# Designing against the Phe65 face of a response regulatory domain

The feature to notice first is a phenylalanine on a target helix, a broad nonpolar surface that several binder side chains share. It belongs to the Response regulatory domain-containing protein, and the binder is a 63-residue minibinder. Every structure and every change in binding described here is computed, not measured, so whether any candidate really binds is unknown.

Target sequence: MKQIAVIEDSPDVNNALTGFCRKLGNDFDVHQFFNRESAEAAIKETNYSLIVLDIELPPEKSAGFGIVYTNVTHHKSPVLVVSGLDQSIYKNVMTQLNVWDYLEKPIDADGQEFISSALRILRARIDIPITQTPDLVMHDSSTGKVTYDGKPLNLPQTAKLILMRTYERRGKYVAYEDYYDLVKTGRSPESIRQHVKTIRVALVEAGVGAEHVVVIRMKGVQWQD

Starting binder sequence: MKEEKNEEAERAKRRVEEILSSKTEEAKEFREIYEWIRKILRVQGKNPLKVYKIFLELYKYLQ

Structure prediction before any mutation:
């Protein structure tokens, strides 16, 4: 079952958009959200085939932009923005913020412009461009070498494994216990922090900033870009 | 062309800084929008200097 999110605080508008979404096909499960908090929680957990977002989402003018940020930092689901603001300029701005299309309200009564845009996005989903920062930390499993932007990092084996897991899960912290399968001894937060110190030294020695690997107090370790 | 784009970017930067320096509640709200745009561009690996032009375009329509 493919899933569509409709995020709009007005129940009448939300229901109308939801109704149009049901015309896209029989295999869509449409999830309605009427506020930022519930929408962000869902976006973090679910990879939607389409997010329909009213960028003007009370109580704050910035709320819609926060939802776009949450999406980009999680599943990167395609976003179709609807808004009462002038499409001719706002659409160009929104596409620079990783929004796939923009439609100006009011949406016509039969929703044909909305349905056409949504179908175009859903058809392009197969070839969703991966516009991501290139992987800067690389591990060659055949040689055991780890590099940052091509620069070798002088690390013991355990520290390499800890760095790679930290980097692979960038955007979230890794809890201390989630490293314990990588070590034979020293399964404690203090021991993991010692490996982090080793990693930070290696980054500095390679001419890279140590600030990329941060201890999140009482939680774990996070890669920060 | 590089010199022309640098001057345009600097003008946009100065204009944004002027708008955001106010102590009004409106300026506080625009500072929040500015920071979200900056963060979105950063996590996408896009040129951070684009924040100024993008913000100014939004500012015209949100005031």
């Amino acid at each position: 079952m493919k899933q569509i999110a409709v995020i709009e605080d007005s129940p009448d508008v939300n229901n109308a958009l939801t109704g149009f979404c049901r015309k896209l096909g029989n295999d869509f499960d449409v999830h309605q959200f009427f506020n930022r908090e519930s929408a962000e929680a869902a976006i973090k957990e679910t990879n939607y085939s389409l997010i329909v977002l009213d960028i003007e989402l009370p109580p704050e003018k910035s709320a819609g932009f926060g939802i776009v940020y949450t999406n980009v930092t999680h599943h990167k689901s395609p976003v179709l923005v609807v808004s009462g603001l002038d499409q001719s300029i706002y659409k160009n701005v929104m596409t620079q913020l990783n929004v796939w299309d923009y439609l100006e309200k009011p949406i016509d009564a039969d929703g044909q412009e909305f349905i056409s845009s949504a179908l175009r996005i859903l058809r392009a989903r197969i070839d969703i461009p991966i516009t991501q920062t290139p992987d800067l930390v690389m591990h060659d499993s055949s040689t055991g070498k780890v590099t940052y932007d091509g620069k070798p990092l002088n690390l013991p084996q355990t520290a390499k494994l800890i760095l790679m897991r930290t980097y692979e899960r960038r955007g979230k912290y890794v809890a201390y216990e989630d490293y314990y399968d990588l070590v034979k001894t020293g399964r404690s937060p203090e021991s993991i922090r010692q490996h982090v110190k080793t990693i930070r030294v290696a980054l500095v020695e390679a001419g890279v900033g140590a600030e990329h690997v941060v201890v999140i107090r009482m939680k774990g370790v996070q890669w920060q870009d | 062309m590089k010199e022309e784009k640098n001057e345009e970017a600097e003008r946009a930067k100065r204009r944004v800084e002027e708008i955001l320096s106010s102590k009004t509640e409106e300026a506080k709200e625009f500072r929040e929008i500015y920071e979200w745009i900056r963060k979105i561009l950063r996590v996408q690996g896009k040129n951070p200097l684009k924040v100024y032009k993008i913000f100014l375009e939004l500012y015209k329509y949100l005031q």

That phenylalanine is target Phe65. In the starting model, binder Ile33, Trp36 and Leu58 all touch it. Nearby lie target Tyr69 and Val72, then Leu97, which binder helix 2 covers with Ile37, Ile40 and Leu41. Binder helix 3 reaches target Ile89, Tyr90 and Val93. Lys61 marks one edge of the site; Gln96 and Asn98 mark another.

Each candidate below is compared with the parent, meaning the best design so far.

## Ile40→Phe and Tyr61→Ile

After Ile40→Phe and Tyr61→Ile, the binder is predicted to show a loss in affinity relative to the parent, which stays unchanged. In the parent, helix 2 residue Ile40 touches target Val68, Tyr69 and Leu97, while helix 3 residue Tyr61 lies against Ile89. The model finds no reliable placement for the candidate, so its contacts cannot be read. Phe40 may be too large for its space, but the pair leaves the cause open.

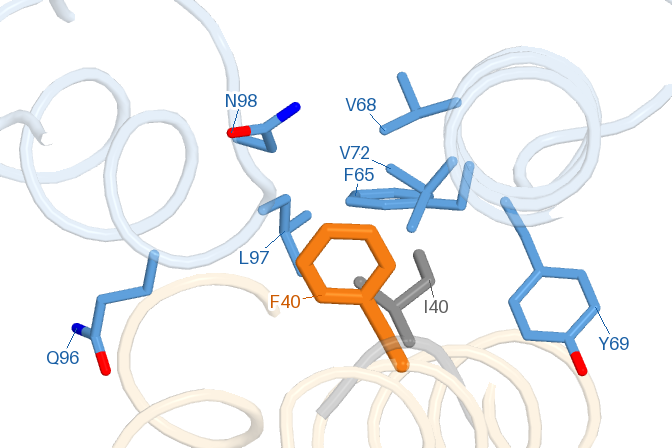
Ile40→Phe in close-up, with the old side chain gray, the new one orange and target residues blue, including Val68, Tyr69 and Leu97. In every panel, a dashed line is a polar contact in that particular model; the description keeps to bonds found in a majority of the models.

## Ile33→Arg, Trp36→Ile, Gln44→Leu and Ile54→Ala

Modeling suggests that, upon these four substitutions, the binder retains its affinity for the target; the parent stays. On helix 2, Arg33 keeps contact with target Lys61, Ser62 and Phe65 and adds a hydrogen bond to the Lys61 backbone. Ile36 keeps Phe65 but gives up Gly66 and Tyr69. Leu44 trades Gln44's hydrogen bond to the Leu97 backbone for contact with Val72, Leu97 and Asn98. On helix 3, Ala54 loses Ile54's contact with Gln96. The binder also shifts, so gains and losses plausibly offset each other, with no single substitution accountable.

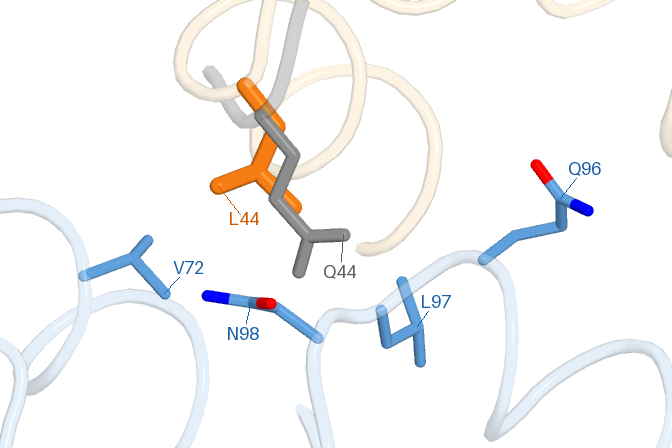
Gln44→Leu, with the old binder laid onto the new pose, near target Val72, Gln96, Leu97 and Asn98.

## Tyr61→Lys

As a result of Tyr61→Lys, affinity toward the target is predicted to be neither gained nor lost, and the parent stays. Tyr61, on helix 3, lies against target Ile89; Lys61 touches Ile89 and also Tyr90. Meanwhile, the backbone hydrogen bond from binder Leu62 to target Lys61 disappears. The long lysine chain can probably replace some of the tyrosine's nonpolar contact, which fits the even result.

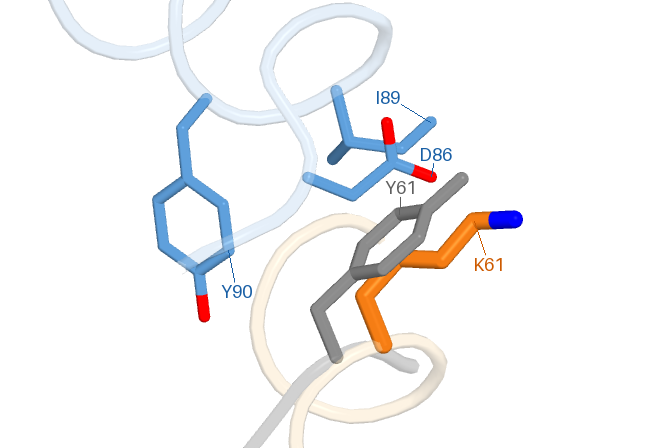
Tyr61→Lys beside target Asp86, Ile89 and Tyr90.

## Leu41→Phe, Gly45→Ala, Leu58→Ala and Leu62→Met

After these four substitutions, the binder is predicted to show a loss in affinity relative to the parent, which is kept. Leu41, on helix 2, touches target Leu97. Leu58, on helix 3, spans Phe65, Tyr90 and Val93, and Leu62 makes a backbone hydrogen bond to Lys61. Gly45, in the loop, has no steady contact. The candidate's pose is too uncertain to compare. Shrinking Leu58 to alanine removes nonpolar surface and may contribute, though the set does not isolate it.

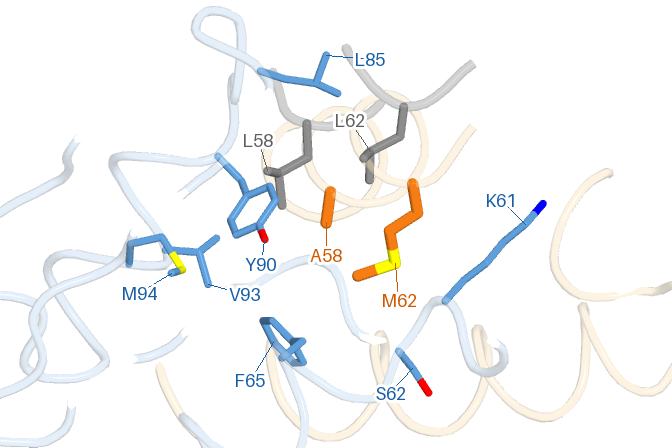
Leu58→Ala and Leu62→Met near target residues including Lys61, Phe65, Tyr90 and Val93.

## Ile37→Ser

Modeling suggests that, upon Ile37→Ser, the binder gains much affinity for the target, and this candidate becomes the parent. Both Ile37 and Ser37 touch target Leu97 from helix 2, so the direct contact does not explain the large effect. The whole binder shifts: Ile40 reaches Val72, Ile54 reaches Asn92, and loop residue Lys46 gains a hydrogen bond to Asn98. Contacts from Ile33 to Lys61, Val43 to Tyr69 and Glu57 to Val93 are lost. A smaller side chain at 37 may permit this better overall fit.

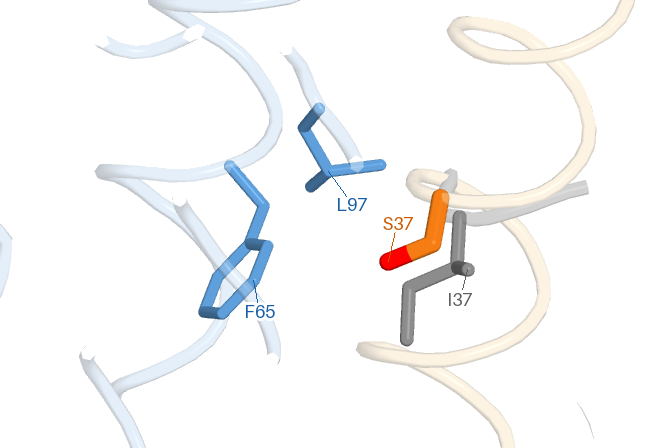
Ile37→Ser beside target Phe65 and Leu97.

## Leu41→Lys

As a result of Leu41→Lys, much affinity toward the target is predicted to be lost, so the Ser37 parent stays. Leu41 lies against target Leu97 from helix 2; Lys41 leaves it and only grazes Gln96. The pose moves, and Lys46 loses its hydrogen bonds to the Gln96 backbone and to Asn98. The likely reason is that a charged side chain is a poor substitute for leucine beside nonpolar Leu97.

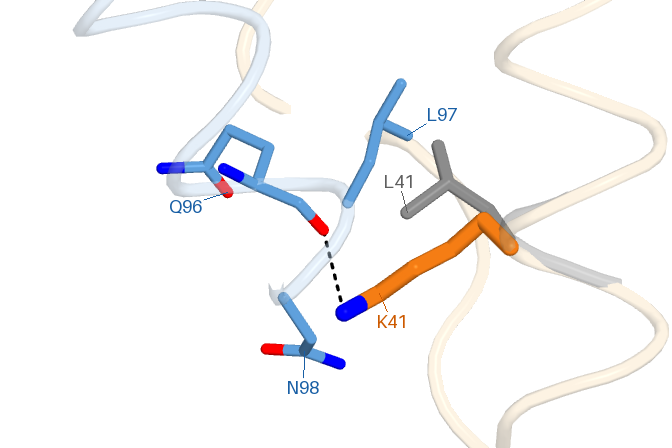
Leu41→Lys with target Gln96, Leu97 and Asn98.

## Ala9→Leu, Trp36→Asp, Gln44→Leu and Tyr61→Lys

After these four substitutions, the binder is predicted to show a loss in affinity relative to the parent, which remains. Position 9, on helix 1, has no steady target contact either way. Asp36 retains Phe65 and Gly66, with a hydrogen bond to the Gly66 backbone, but loses Tyr69. Leu44 keeps Leu97 and Asn98 without Gln44's hydrogen bond. Lys61 keeps only Ile89 of the tyrosine's contacts with Asp86, Ile89 and Tyr90. The pose shifts, and Lys46 again loses both hydrogen bonds. Placing a charge against Phe65 may be costly, but the set cannot prove it.

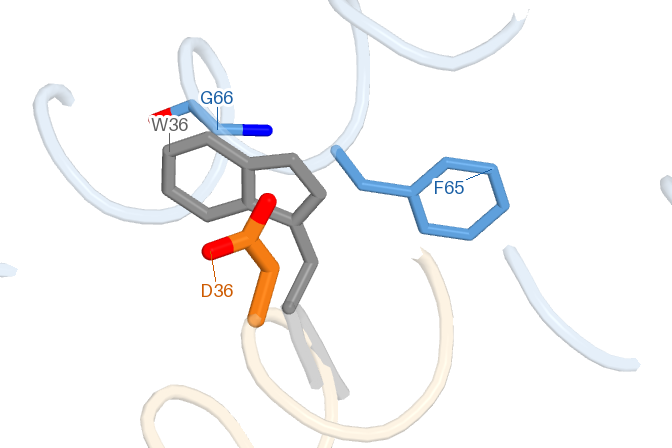
Trp36→Asp, with the old binder laid onto the new pose, near target Phe65 and Gly66.

## Phe55→Leu

Modeling suggests that, upon Phe55→Leu, the binder loses much affinity for the target; the parent stays. Phe55, on helix 3, touches target Val93, whereas Leu55 has no steady contact. Ile40 also loses Val72. The smaller, non-aromatic side chain may give up useful surface, but these modest contact changes do not fully explain so large an effect.

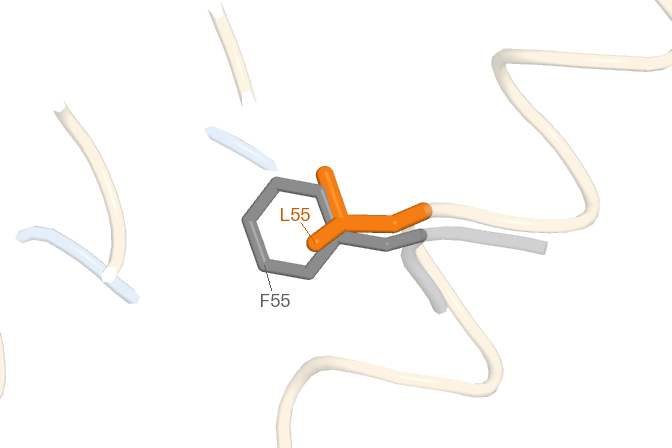
Phe55→Leu, with the old binder laid onto the new pose and no target residue close enough to be drawn.

## Val43→Gly

As a result of Val43→Gly, much affinity toward the target is predicted to be lost, and the parent is retained. Val43 sits on helix 2 against target Val72 and Thr73. Glycine has no side chain to fill that place, which probably matters here. The candidate's placement is unreliable, so its remaining contacts cannot be judged.

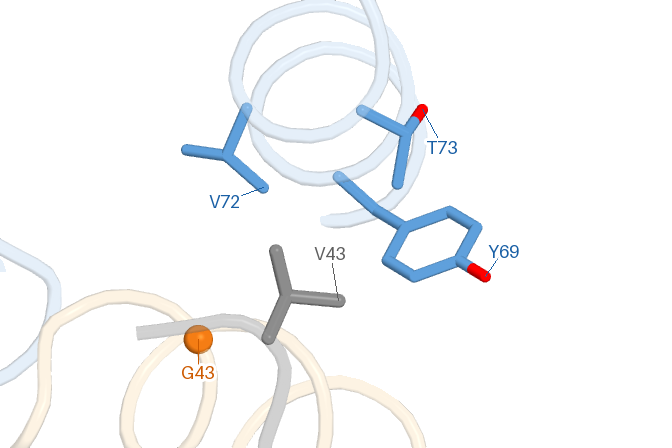
Val43→Gly, laid onto the earlier design's pose, near target Tyr69, Val72 and Thr73.

## Ile40→Asn

After Ile40→Asn, the binder is predicted to show a large loss in affinity relative to the parent, which stays. Ile40 now touches target Val68, Tyr69, Val72 and Leu97, a mostly nonpolar group at the middle of helix 2's contact face. Asparagine's polar amide is probably a poor match for it. The model gives no dependable pose from which to read new contacts.

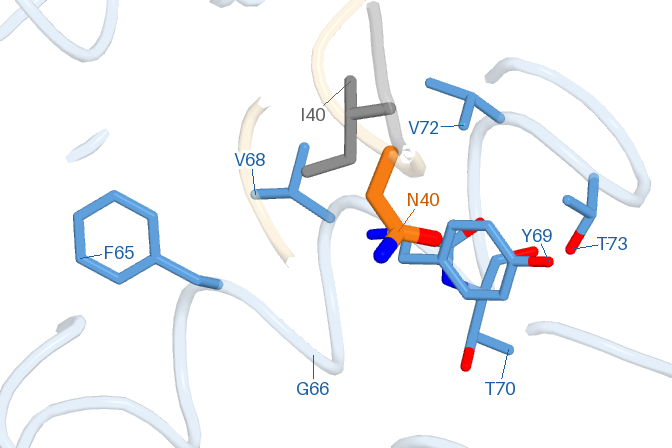
Ile40→Asn, laid onto the earlier design's pose, near target residues including Phe65, Val68, Tyr69 and Val72.

## Glu29→Asp and Gln44→Leu

Modeling suggests that, upon Glu29→Asp and Gln44→Leu, the binder gains affinity for the target, and this candidate becomes the parent. On helix 2, Asp29 keeps both the contact and the salt bridge that Glu29 makes with target Lys61. Leu44 gives up the hydrogen bond to the Leu97 backbone but now touches Leu97 itself as well as Asn98. Nonpolar contact there may outweigh the lost bond, although the two substitutions are not separated.

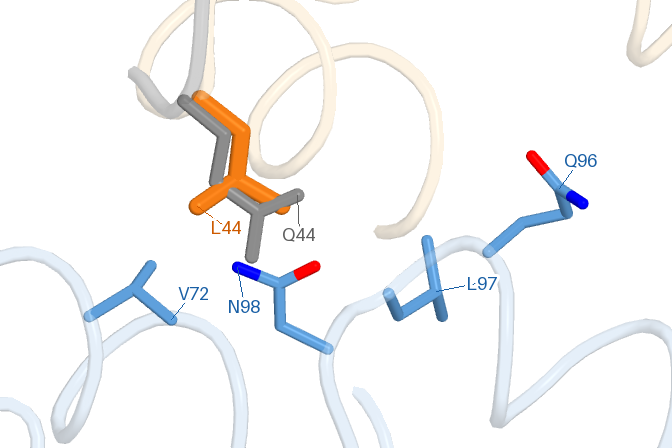
Gln44→Leu with target Val72, Gln96, Leu97 and Asn98.

## Ser37→Ile

As a result of Ser37→Ile, affinity toward the target is predicted to be lost, so Ser37 stays in the parent. Both side chains touch target Leu97. With Ile37 the binder shifts: Leu58 gains Phe65, but Asp29 loses its salt bridge with Lys61, Ile40 loses Val72 and Lys46 loses its hydrogen bond to Asn98. The bulkier side chain may disturb the fit around it, consistent with the earlier exchange in the opposite direction.

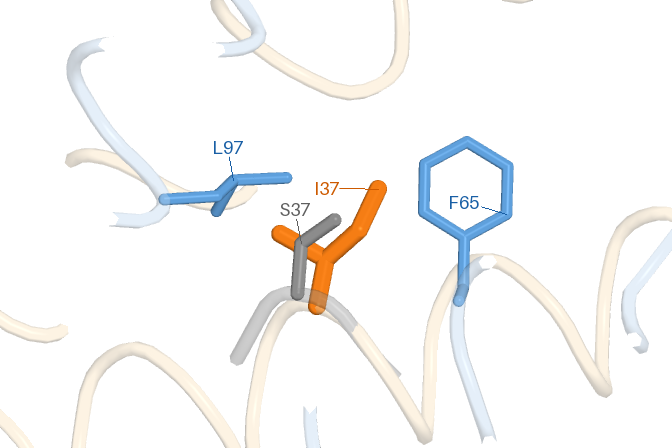
Ser37→Ile beside target Phe65 and Leu97.

## Trp36→Tyr, Ile40→Thr, Lys50→Asn and Ile54→Leu

After these four substitutions, the binder is predicted to show a gain in affinity over the parent and takes its place. Tyr36 keeps target Phe65, Gly66 and Tyr69, and adds Ser62 and a hydrogen bond to target Arg36. Thr40 retains Val72 and Leu97 but drops Val68 and Tyr69. Position 50, on helix 3, has no steady contact. Leu54 exchanges Gln96 for Ile89 while keeping Asn92 and Val93. Asp29's salt bridge and the Val93 contacts of Phe55 and Leu58 are lost. Tyrosine's combination of aromatic surface and polar hydroxyl may help, but credit belongs to the set.

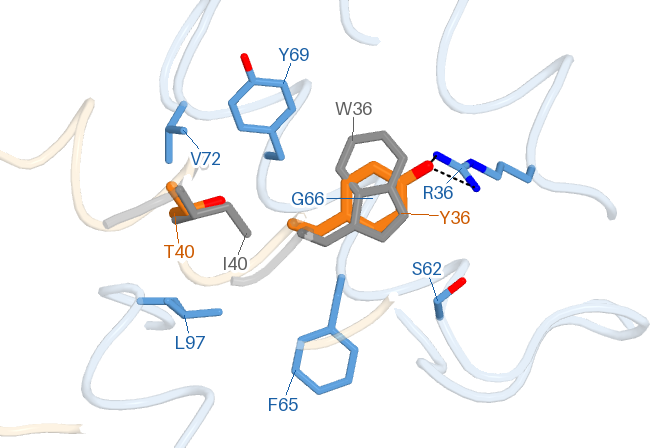
Trp36→Tyr and Ile40→Thr near target residues including Arg36, Phe65, Tyr69 and Leu97.

## Val43→Ala, Leu54→Ala, Tyr61→Lys and Leu62→Ser

Modeling suggests that, upon these four substitutions, the binder loses much affinity for the target; the parent stays. Ala43 has only faint contact with Val72 and Thr73, and Ala54 likewise with Asn92 and Val93, having lost Ile89. Lys61 forms a salt bridge with target Asp86 but loses Tyr90. Ser62 gives up Leu62's slight contact with Tyr90. The new salt bridge apparently does not repay the nonpolar surface lost across the set.

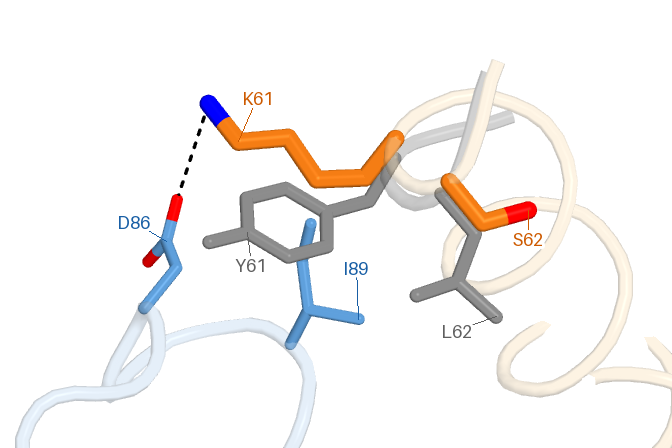
Tyr61→Lys and Leu62→Ser, with the old binder laid onto the new pose, near target Asp86 and Ile89.

## Tyr36→Phe, Leu41→Tyr, Leu44→Glu and Leu58→Val

As a result of these four substitutions, much affinity toward the target is predicted to be lost, and the parent is kept. The parent's Tyr36 hydrogen-bonds to target Arg36, Leu41 touches Gln96 and Leu97, Leu44 touches Leu97 and Asn98, and Leu58 touches Ile89 and Tyr90. No trustworthy pose emerges for the candidate. A negative charge at 44, facing Leu97, is one plausible problem among several.

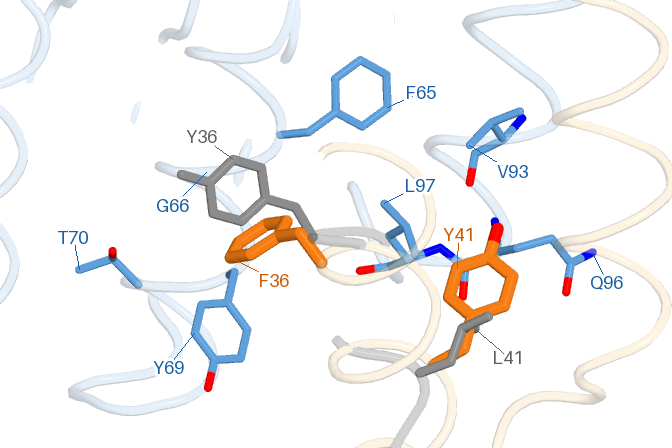
Tyr36→Phe and Leu41→Tyr, laid onto the earlier design's pose, near target residues including Phe65, Tyr69, Gln96 and Leu97.

## Tyr36→Ser and Lys39→Phe

After Tyr36→Ser and Lys39→Phe, the binder is predicted to show a loss in affinity relative to the parent, which stays. Ser36 keeps only Phe65, losing the hydrogen bond to target Arg36 and contact with Ser62, Gly66 and Tyr69. Phe39 touches Tyr69, as Lys39 does, and Ile33 gains Lys61. The small serine probably leaves too little surface at 36, though Phe39 could also contribute.

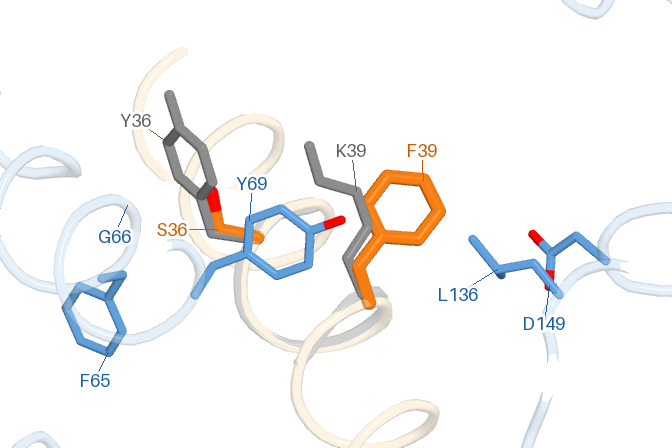
Tyr36→Ser and Lys39→Phe, with the old binder laid onto the new pose, near target residues including Phe65, Gly66 and Tyr69.

## The best design overall

The best candidate is the parent carrying Asp29, Tyr36, Ser37, Thr40, Leu44, Asn50 and Leu54. It is predicted to bind far better than the starting design.

Final binder sequence: MKEEKNEEAERAKRRVEEILSSKTEEAKDFREIYEYSRKTLRVLGKNPLNVYKLFLELYKYLQ

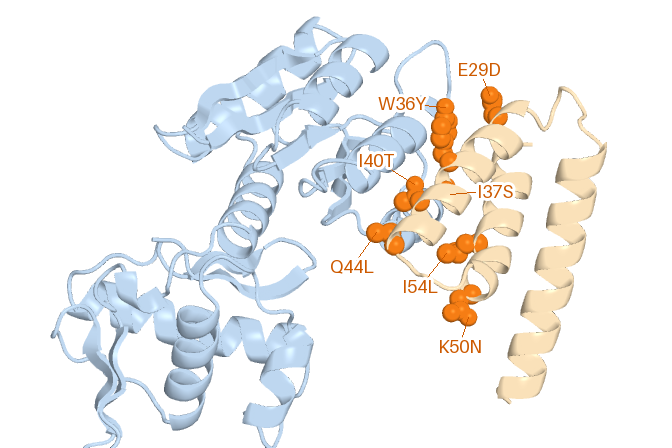
The whole final complex, with the target pale blue, the binder pale orange and the side chains that differ from the start shown as orange spheres.

## What this target wants from a binder

The predictions favor a largely nonpolar helix 2 face with a few well-placed polar groups. The clearest lesson is at 37, where serine beats isoleucine in both directions of exchange, even though both touch target Leu97. Position 41 favors leucine: lysine alone is strongly disfavored, and phenylalanine and tyrosine appear only in losing sets. Position 43 favors valine over glycine, with alanine doubtful. At 40, isoleucine and threonine both occur in successful parents, while asparagine is strongly disfavored.

Position 36 favors a large aromatic side chain over Phe65 and Tyr69. Tyrosine adds a hydrogen bond to target Arg36; aspartate and serine occur only in losing sets. Leucine at 44 suits Leu97 in the best design, though its own effect is never isolated. Either acid at 29 can pair with target Lys61, and Lys46, never varied, supplies hydrogen bonds at Gln96 and Asn98.

On helix 3, keep Phe55, whose replacement by leucine is costly for reasons only partly visible. Leucine at 54 and 58 and tyrosine at 61 cover Ile89 and its neighbors. Lysine at 61 is neutral alone in the starting design, but unproven in the later one. Above all, the predictions advise against putting charge beside Leu97 or trimming several nonpolar contacts at once.